The target was a bacterial CoA-binding protein, or possibly one domain of it: MKMNPEAYGKIAVIGVSGDASKYGHRIFRELLNAGYPVNGVNPKGGFVLGRHIYKNLEDLEPRPDLVITVIPPEATEKIVEQCNKLGIKTIWMQPGSESPKAEKKALEYGIRAVTACFMVKEGLW

The starting design was a 64-residue minibinder: MSDYERLFEEMKDFFRRNHPDLYRREARRYGRGSDLAFFEFLQQYLRREQPDVYRRFMDRFKIY

Predicted starting complex, target first:
Amino acid sequence: MKMNPEAYGKIAVIGVSGDASKYGHRIFRELLNAGYPVNGVNPKGGFVLGRHIYKNLEDLEPRPDLVITVIPPEATEKIVEQCNKLGIKTIWMQPGSESPKAEKKALEYGIRAVTACFMVKEGLW
Amino acid sequence: MSDYERLFEEMKDFFRRNHPDLYRREARRYGRGSDLAFFEFLQQYLRREQPDVYRRFMDRFKIY
Repeated sequence: MKMNPEAYGKIAVIGVSGDASKYGHRIFRELLNAGYPVNGVNPKGGFVLGRHIYKNLEDLEPRPDLVITVIPPEATEKIVEQCNKLGIKTIWMQPGSESPKAEKKALEYGIRAVTACFMVKEGLW
Repeated sequence: MSDYERLFEEMKDFFRRNHPDLYRREARRYGRGSDLAFFEFLQQYLRREQPDVYRRFMDRFKIY
């Protein structure tokens, strides 16, 4: 079946790294190669795979429709708070990026939270 | 070898030692497909069935 890369709207990947050994680098690469409308976020900024990396989620215009986290669990808790403030309704936590606290906050805010590998779900493997 | 590839190898070793019948069945099943799908199976199994082990792996191997 042919994928529709725009089905999720605009995607932000939180934790994009220039280090090719990191999962956040691989996820960003695979989404870019598959044609997903994706931007990367990392407090360090910079450039990854020729793309400008935003330092903050709120710097993205327009607002993303889906946030994918590839960051430590305590940082994901803060991203859930930001999603609430920005009106972002879907967060996808890569395994290892989730925490019970982040999942609980997402539920309380009415944010749909998924803990799974986005690449596996989308067949990008 | 990348950090997430190292984690995958260590999880496979853990399953071979501690869940050998499950490992053999699932490795054969996923061996015709994606290593990422097998890796996710191992992660989700540990997250559900042995959460303390899962947390130790995720804390030890910083894959992000």

The site took in the target's helical residues Y23, G24, R26, P73 and V120, the strand residue T115, and loop residues including S21, K22, V70 to P72, P95, G96, E98, A116, C117 and W125. The binder met it with helices 1, 3 and 4 and its C-terminal tail. Every structure and outcome here was computed, and none was measured.

The first design was Y4W+L36M+F39L+I63L. The binder's Y4 had rested against the target's K22 and Y23, and L36 against R26, M119 and W125; I63 had made a backbone hydrogen bond with Y23, while F39 had no lasting contact. This variant was predicted to bind more strongly than the start and became the best design so far. W4 now lay against the target's W125, M36 against V120 and W125, and L63 against Y23, while L39 stayed out of contact. A better fit to these nonpolar groups may have helped, but no single mutation could be credited.

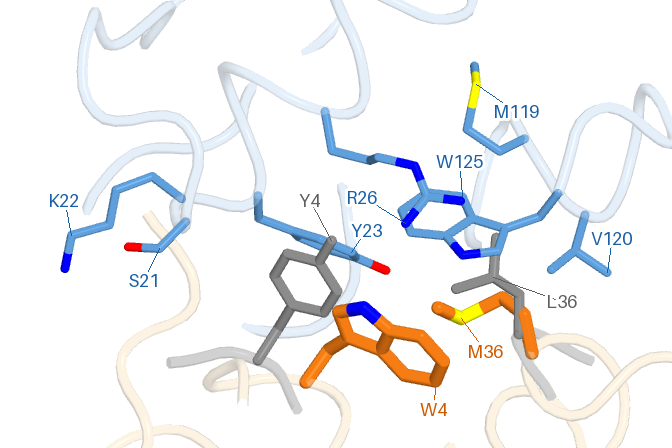
L36M and Y4W near the target's Y23, R26, V120 and W125, with old side chains gray, new ones orange and target residues blue. Throughout, dashed lines are the polar contacts of just the one model drawn; the text counts only contacts that most of the models share.

E40N shortened a helix 3 glutamate that had touched the target's A116, C117 and V120 and hydrogen-bonded to the C117 backbone. I read the prediction as a loss for binding, and the mutation was dropped. N40 kept the hydrogen bond and the V120 contact but no longer nestled against A116 and C117. Binder L63 also gained a backbone bond to Y23, so the contacts gave no clear explanation.

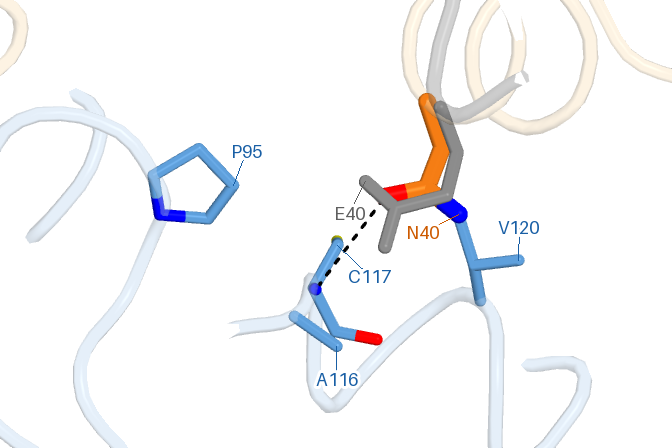
E40N beside the target's A116, C117 and V120.

D3F replaced a helix 1 aspartate that had formed a salt bridge with the target's K22. It was predicted to be strongly affinity-reducing and was discarded. The binder could not be placed reliably, leaving no new contacts to read. A large hydrophobic ring may have been ill-suited to this polar edge of the interface.

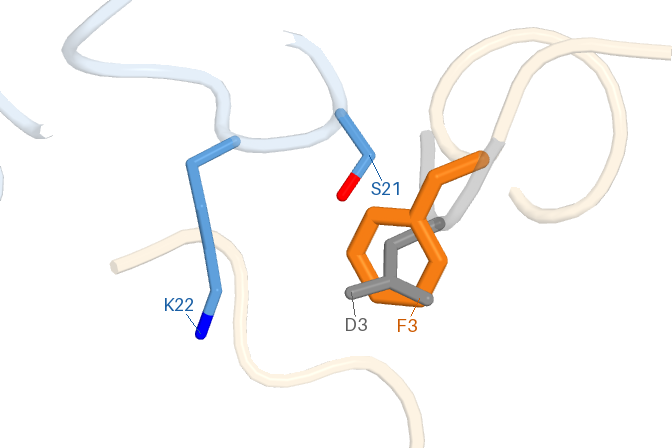
D3F near the target's S21 and K22.

E40S returned to the glutamate lying against the target's A116, C117 and V120. With serine in place, the binder was predicted to outbind the best design so far, and the mutation was kept. S40 touched only V120, so the hydrogen bond to C117 was apparently dispensable. Binder W4 gained Y23 and M58 gained P95, though M36 left V120; perhaps the small side chain let the binder settle differently.

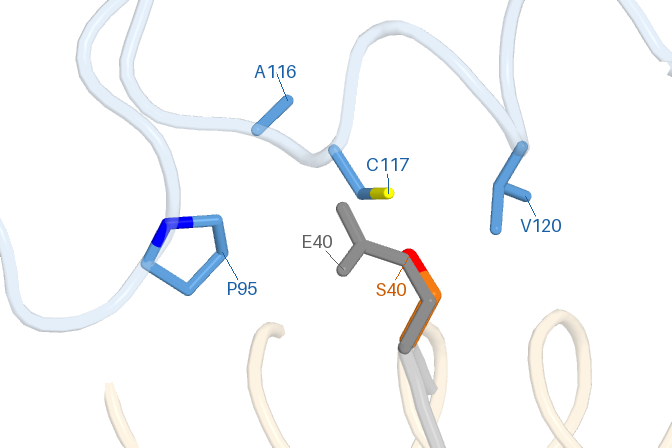
E40S beside the target's A116, C117 and V120.

Y54R+L63F altered a helix 4 tyrosine that had touched and hydrogen-bonded to the target's E98, and the tail leucine against Y23. The variant was expected to bind far more weakly and was set aside. No dependable complex emerged. Arginine could in principle pair with E98, but it may have been a poor substitute for the tyrosine's ring and hydroxyl; the phenylalanine could also have been responsible.

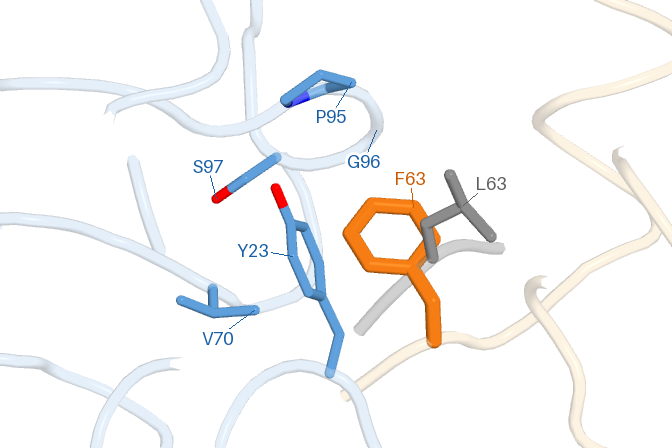
L63F near the target's Y23, V70 and P95.

D3N+K62P changed two binder residues that by then had no consistent contact with the target. The prediction was a gain for binding, and both mutations were carried forward. Neither new residue made a lasting contact either, so the interface did not explain the result. Proline restricts the backbone and might have steadied the tail, but its effect was not separated from that of N3.

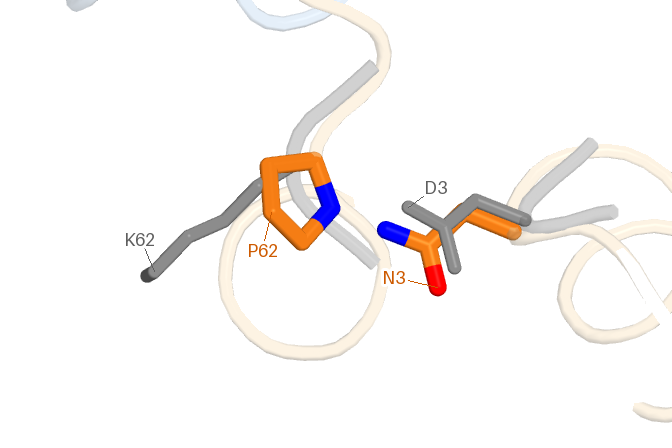
D3N and K62P, with no target residue close enough to be drawn.

In R55K+Y64V, the old arginine had bound the target's E98 through a salt bridge and a backbone hydrogen bond, and the terminal tyrosine had lain along V70, I71 and P72. The pair was predicted to reduce affinity sharply and was dropped. K55 did not hold on to E98, although V64 kept the tyrosine's neighbours and added G96. Binder W4 also left Y23, and M58 left G96. Keeping the positive charge was apparently not enough, or valine covered the loop less well than a ring.

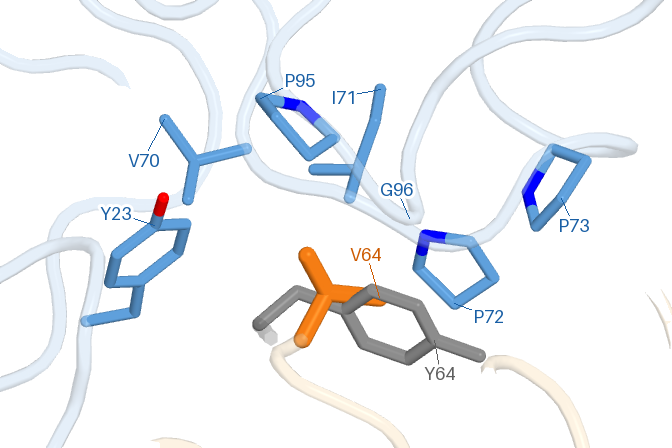
Y64V against the target's V70, I71, P72 and G96.

R55M+M58L replaced the same E98-binding arginine and a methionine that had rested on the target's P95 and G96. With these in place, the binder was predicted to fall far short of the best design so far, which stood. Its position on the target was uncertain. Methionine cannot form a salt bridge, and branched leucine may have fitted the loop less well than a flexible chain.

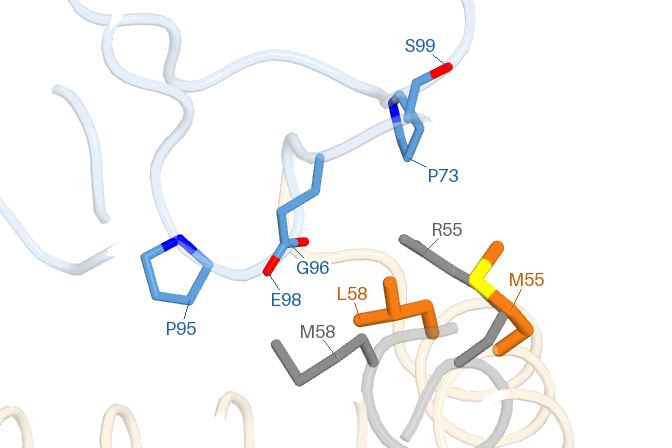
M58L and R55M near the target's P95, G96 and E98.

W4R exchanged the tryptophan lying against the target's Y23. This variant was expected to bind more weakly and was not kept. R4 still reached Y23 but brought its positive charge close to the target's R26, so repulsion was a likely cause.

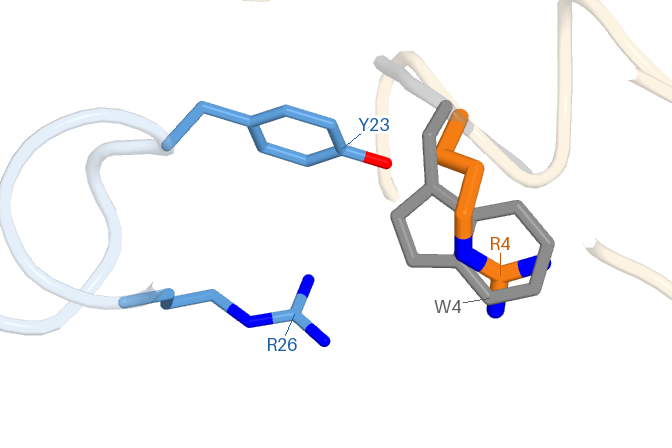
W4R beside the target's Y23 and R26.

S40N+Q44E changed the serine touching the target's V120 and a glutamine that no longer held any contact. I read this prediction as a gain for binding, and the pair became part of the best design so far. N40 stayed on V120, and E44 only grazed T115 and A116. Elsewhere in the binder, M36 gained R26, R47 bonded to the T115 backbone, and L63 bonded to the Y23 backbone, while some contacts were lost, including R47's salt bridge with E103. Since asparagine had fared worse than glutamate at position 40 earlier, its value probably depended on its surroundings, or E44 supplied the gain.

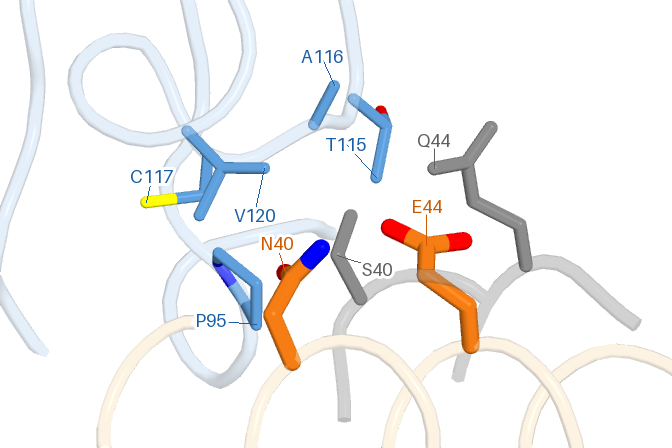
S40N and Q44E near the target's T115, A116 and V120.

R47Y+Y54H replaced the arginine bonded to the target's T115 backbone and the tyrosine bonded to E98 and the G96 backbone. The pair was predicted to be affinity-reducing and was discarded. Y47 touched E98, E103 and T115 and hydrogen-bonded to E103, while H54 kept only a bond to E98. The backbone bonds to T115, G96 and Y23 all disappeared, and the new contacts seemingly did not make up for them.

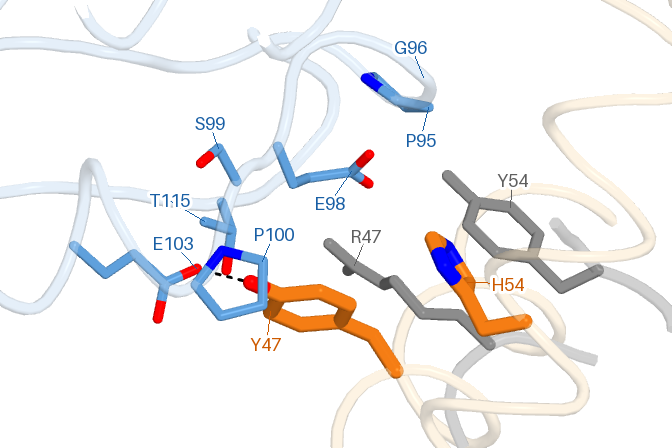
R47Y and Y54H near the target's G96, E98, E103 and T115.

In A37W+N40V+R47V+L63I, the alanine had only brushed the target's V120 and W125, N40 had touched V120, R47 had held T115, and L63 had held Y23. With all four in place, the binder was predicted to underperform badly, and none was kept. No trustworthy arrangement was found. Tryptophan may have crowded the interface, and valine has no side-chain donor for T115, but the blame could not be assigned.

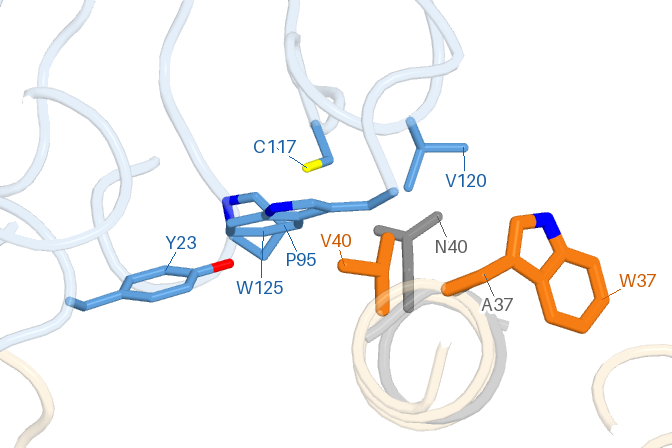
N40V and A37W near the target's C117, V120 and W125.

N40Y+E44L+R47Y+Y64W changed residues that had touched, respectively, the target's V120, the edge of T115 and A116, T115 itself, and V70 to P73. The variant was expected to bind far more weakly and was dropped. Y40 spread over P95, A116, C117 and V120, but L44 made no lasting contact and Y47 lost the T115 hydrogen bond. W64 gave up V70 and P73 while gaining G96 and a backbone bond to K22. The larger rings may have disturbed the fit despite their added contacts.

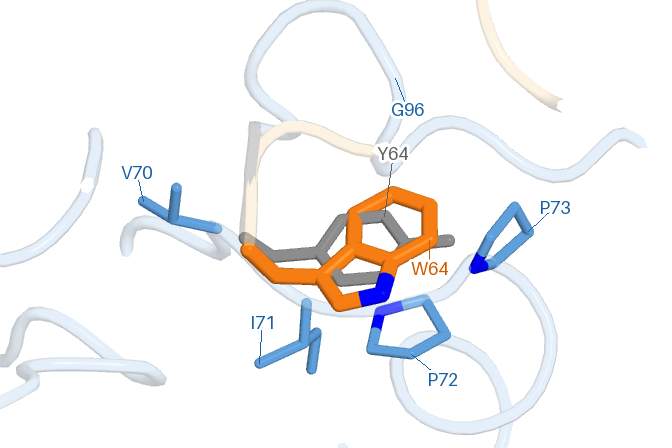
Y64W near the target's I71, P72 and G96.

L63K+Y64E replaced the tail residues that had covered the target's Y23 and V70 to P73. The prediction was a large loss for binding, and the best design so far stood. The complex could not be modelled with confidence. Charged side chains were probably unsuited to these largely nonpolar surfaces, where burial would cost them their bound water.

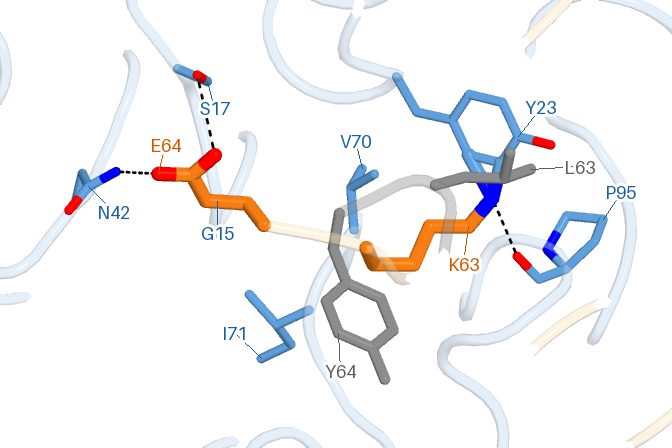
Y64E and L63K near the target's Y23, V70 and I71.

W4R+L63F changed two residues that had both leaned on the target's Y23. The pair was predicted to be strongly affinity-reducing and was not kept. F63 preserved the leucine's contact and backbone bond, but R4 left Y23 and again sat near R26. Repulsion likely contributed. The drop exceeded that for W4R alone, though the parent design differed, so phenylalanine's share remained uncertain.

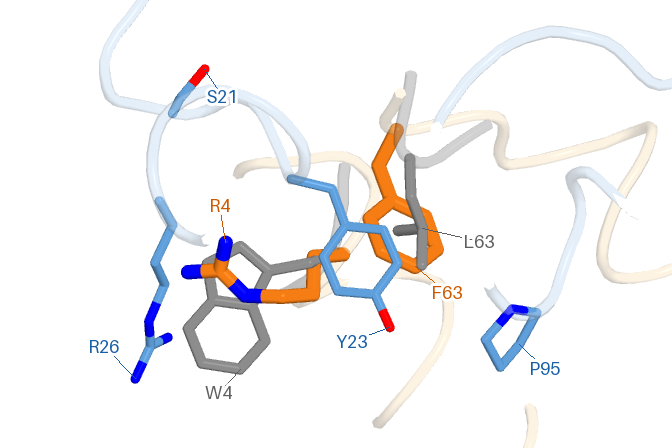
L63F and W4R near the target's Y23 and R26.

A37I+N40D altered the alanine skimming the target's V120 and W125 and the asparagine on V120. With these in place, the binder was predicted to underperform the best design so far, and both were dropped. I37 reached W125, D40 stayed on V120, and binder E44 and R55 gained salt bridges with K121 and E98. However, L63 lost its backbone bond to Y23. Extra bulk at 37 or a charge beside V120 may have offset the gains.

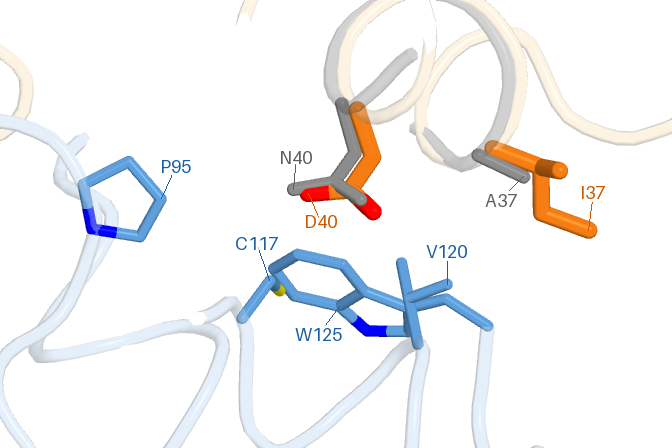
N40D and A37I near the target's V120 and W125.

A37L+Y54E replaced the same alanine and the tyrosine bonded to the target's G96 and E98. This variant was expected to bind far more weakly and was set aside. L37 settled against V120 and W125, but E54 lost the tyrosine's hydrogen bonds and placed a negative charge near E98. That exchange was the likelier cause, although it was not tested alone.

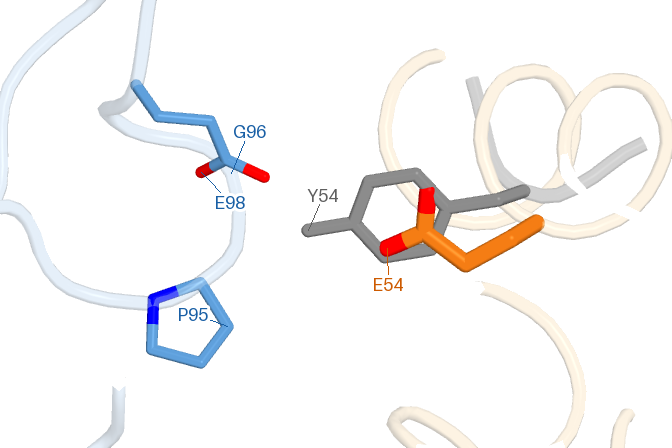
Y54E near the target's G96 and E98.

M36F enlarged the methionine lying among the target's Y23, R26 and W125. I read the prediction as a large loss for binding, and the methionine stayed. F36 kept those neighbours and added M119 and V120, so the contacts alone did not explain the result. The rigid ring may have fitted less comfortably than an aliphatic chain.

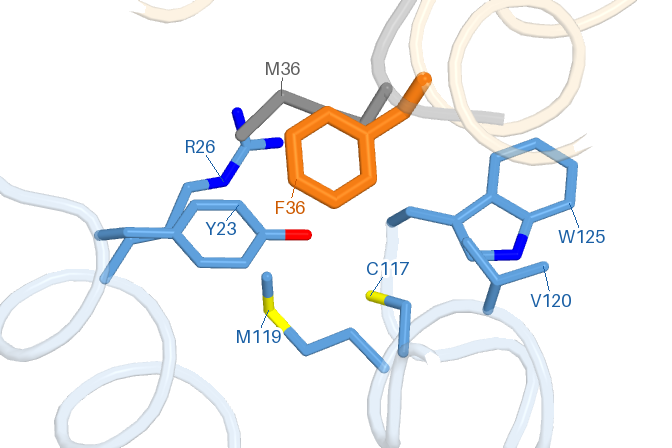
M36F among the target's Y23, R26, M119, V120 and W125.

The best design overall was the one produced by S40N+Q44E, which differed from the start by D3N+Y4W+L36M+F39L+E40N+Q44E+K62P+I63L. It was predicted to bind far better than the start, with a confidently modelled interface: MSNWERLFEEMKDFFRRNHPDLYRREARRYGRGSDMAFLNFLQEYLRREQPDVYRRFMDRFPLY

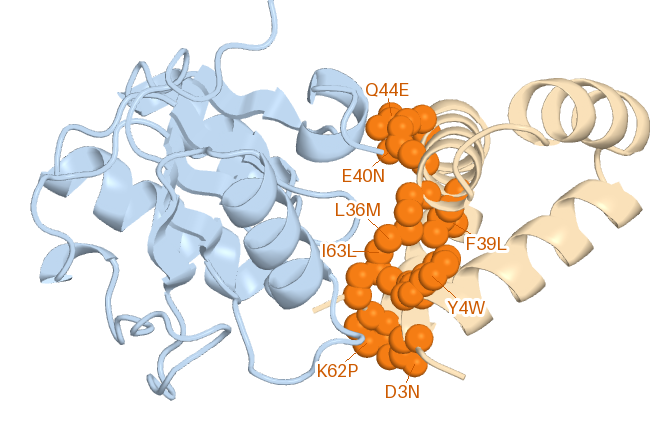
The whole final complex, with the target pale blue, the binder pale orange and side chains that differ from the start shown as orange spheres.

For this target, the predictions favored nonpolar cover around Y23: tryptophan at binder position 4, leucine at 63 with its backbone bonded to Y23, and a flexible methionine at 36 that also reached R26 and W125. They favored tyrosine at 64 along V70 to P73, methionine at 58 against G96, and a modest, neutral polar residue at 40 beside V120, with the choice depending on context. Polar anchoring came from binder R47 at the T115 backbone and Y54 at G96 and E98. Arginine at 55 also seemed worth keeping, although its bond to E98 came and went. Many of these preferences rested on combined mutations and were correspondingly tentative.

The predictions disfavored a positive charge near the target's R26, a negative charge near E98, charged residues at binder positions 63 and 64, phenylalanine at 3 or 36, and, less certainly, anything larger than alanine at 37. Adding contacts did not by itself improve predicted binding.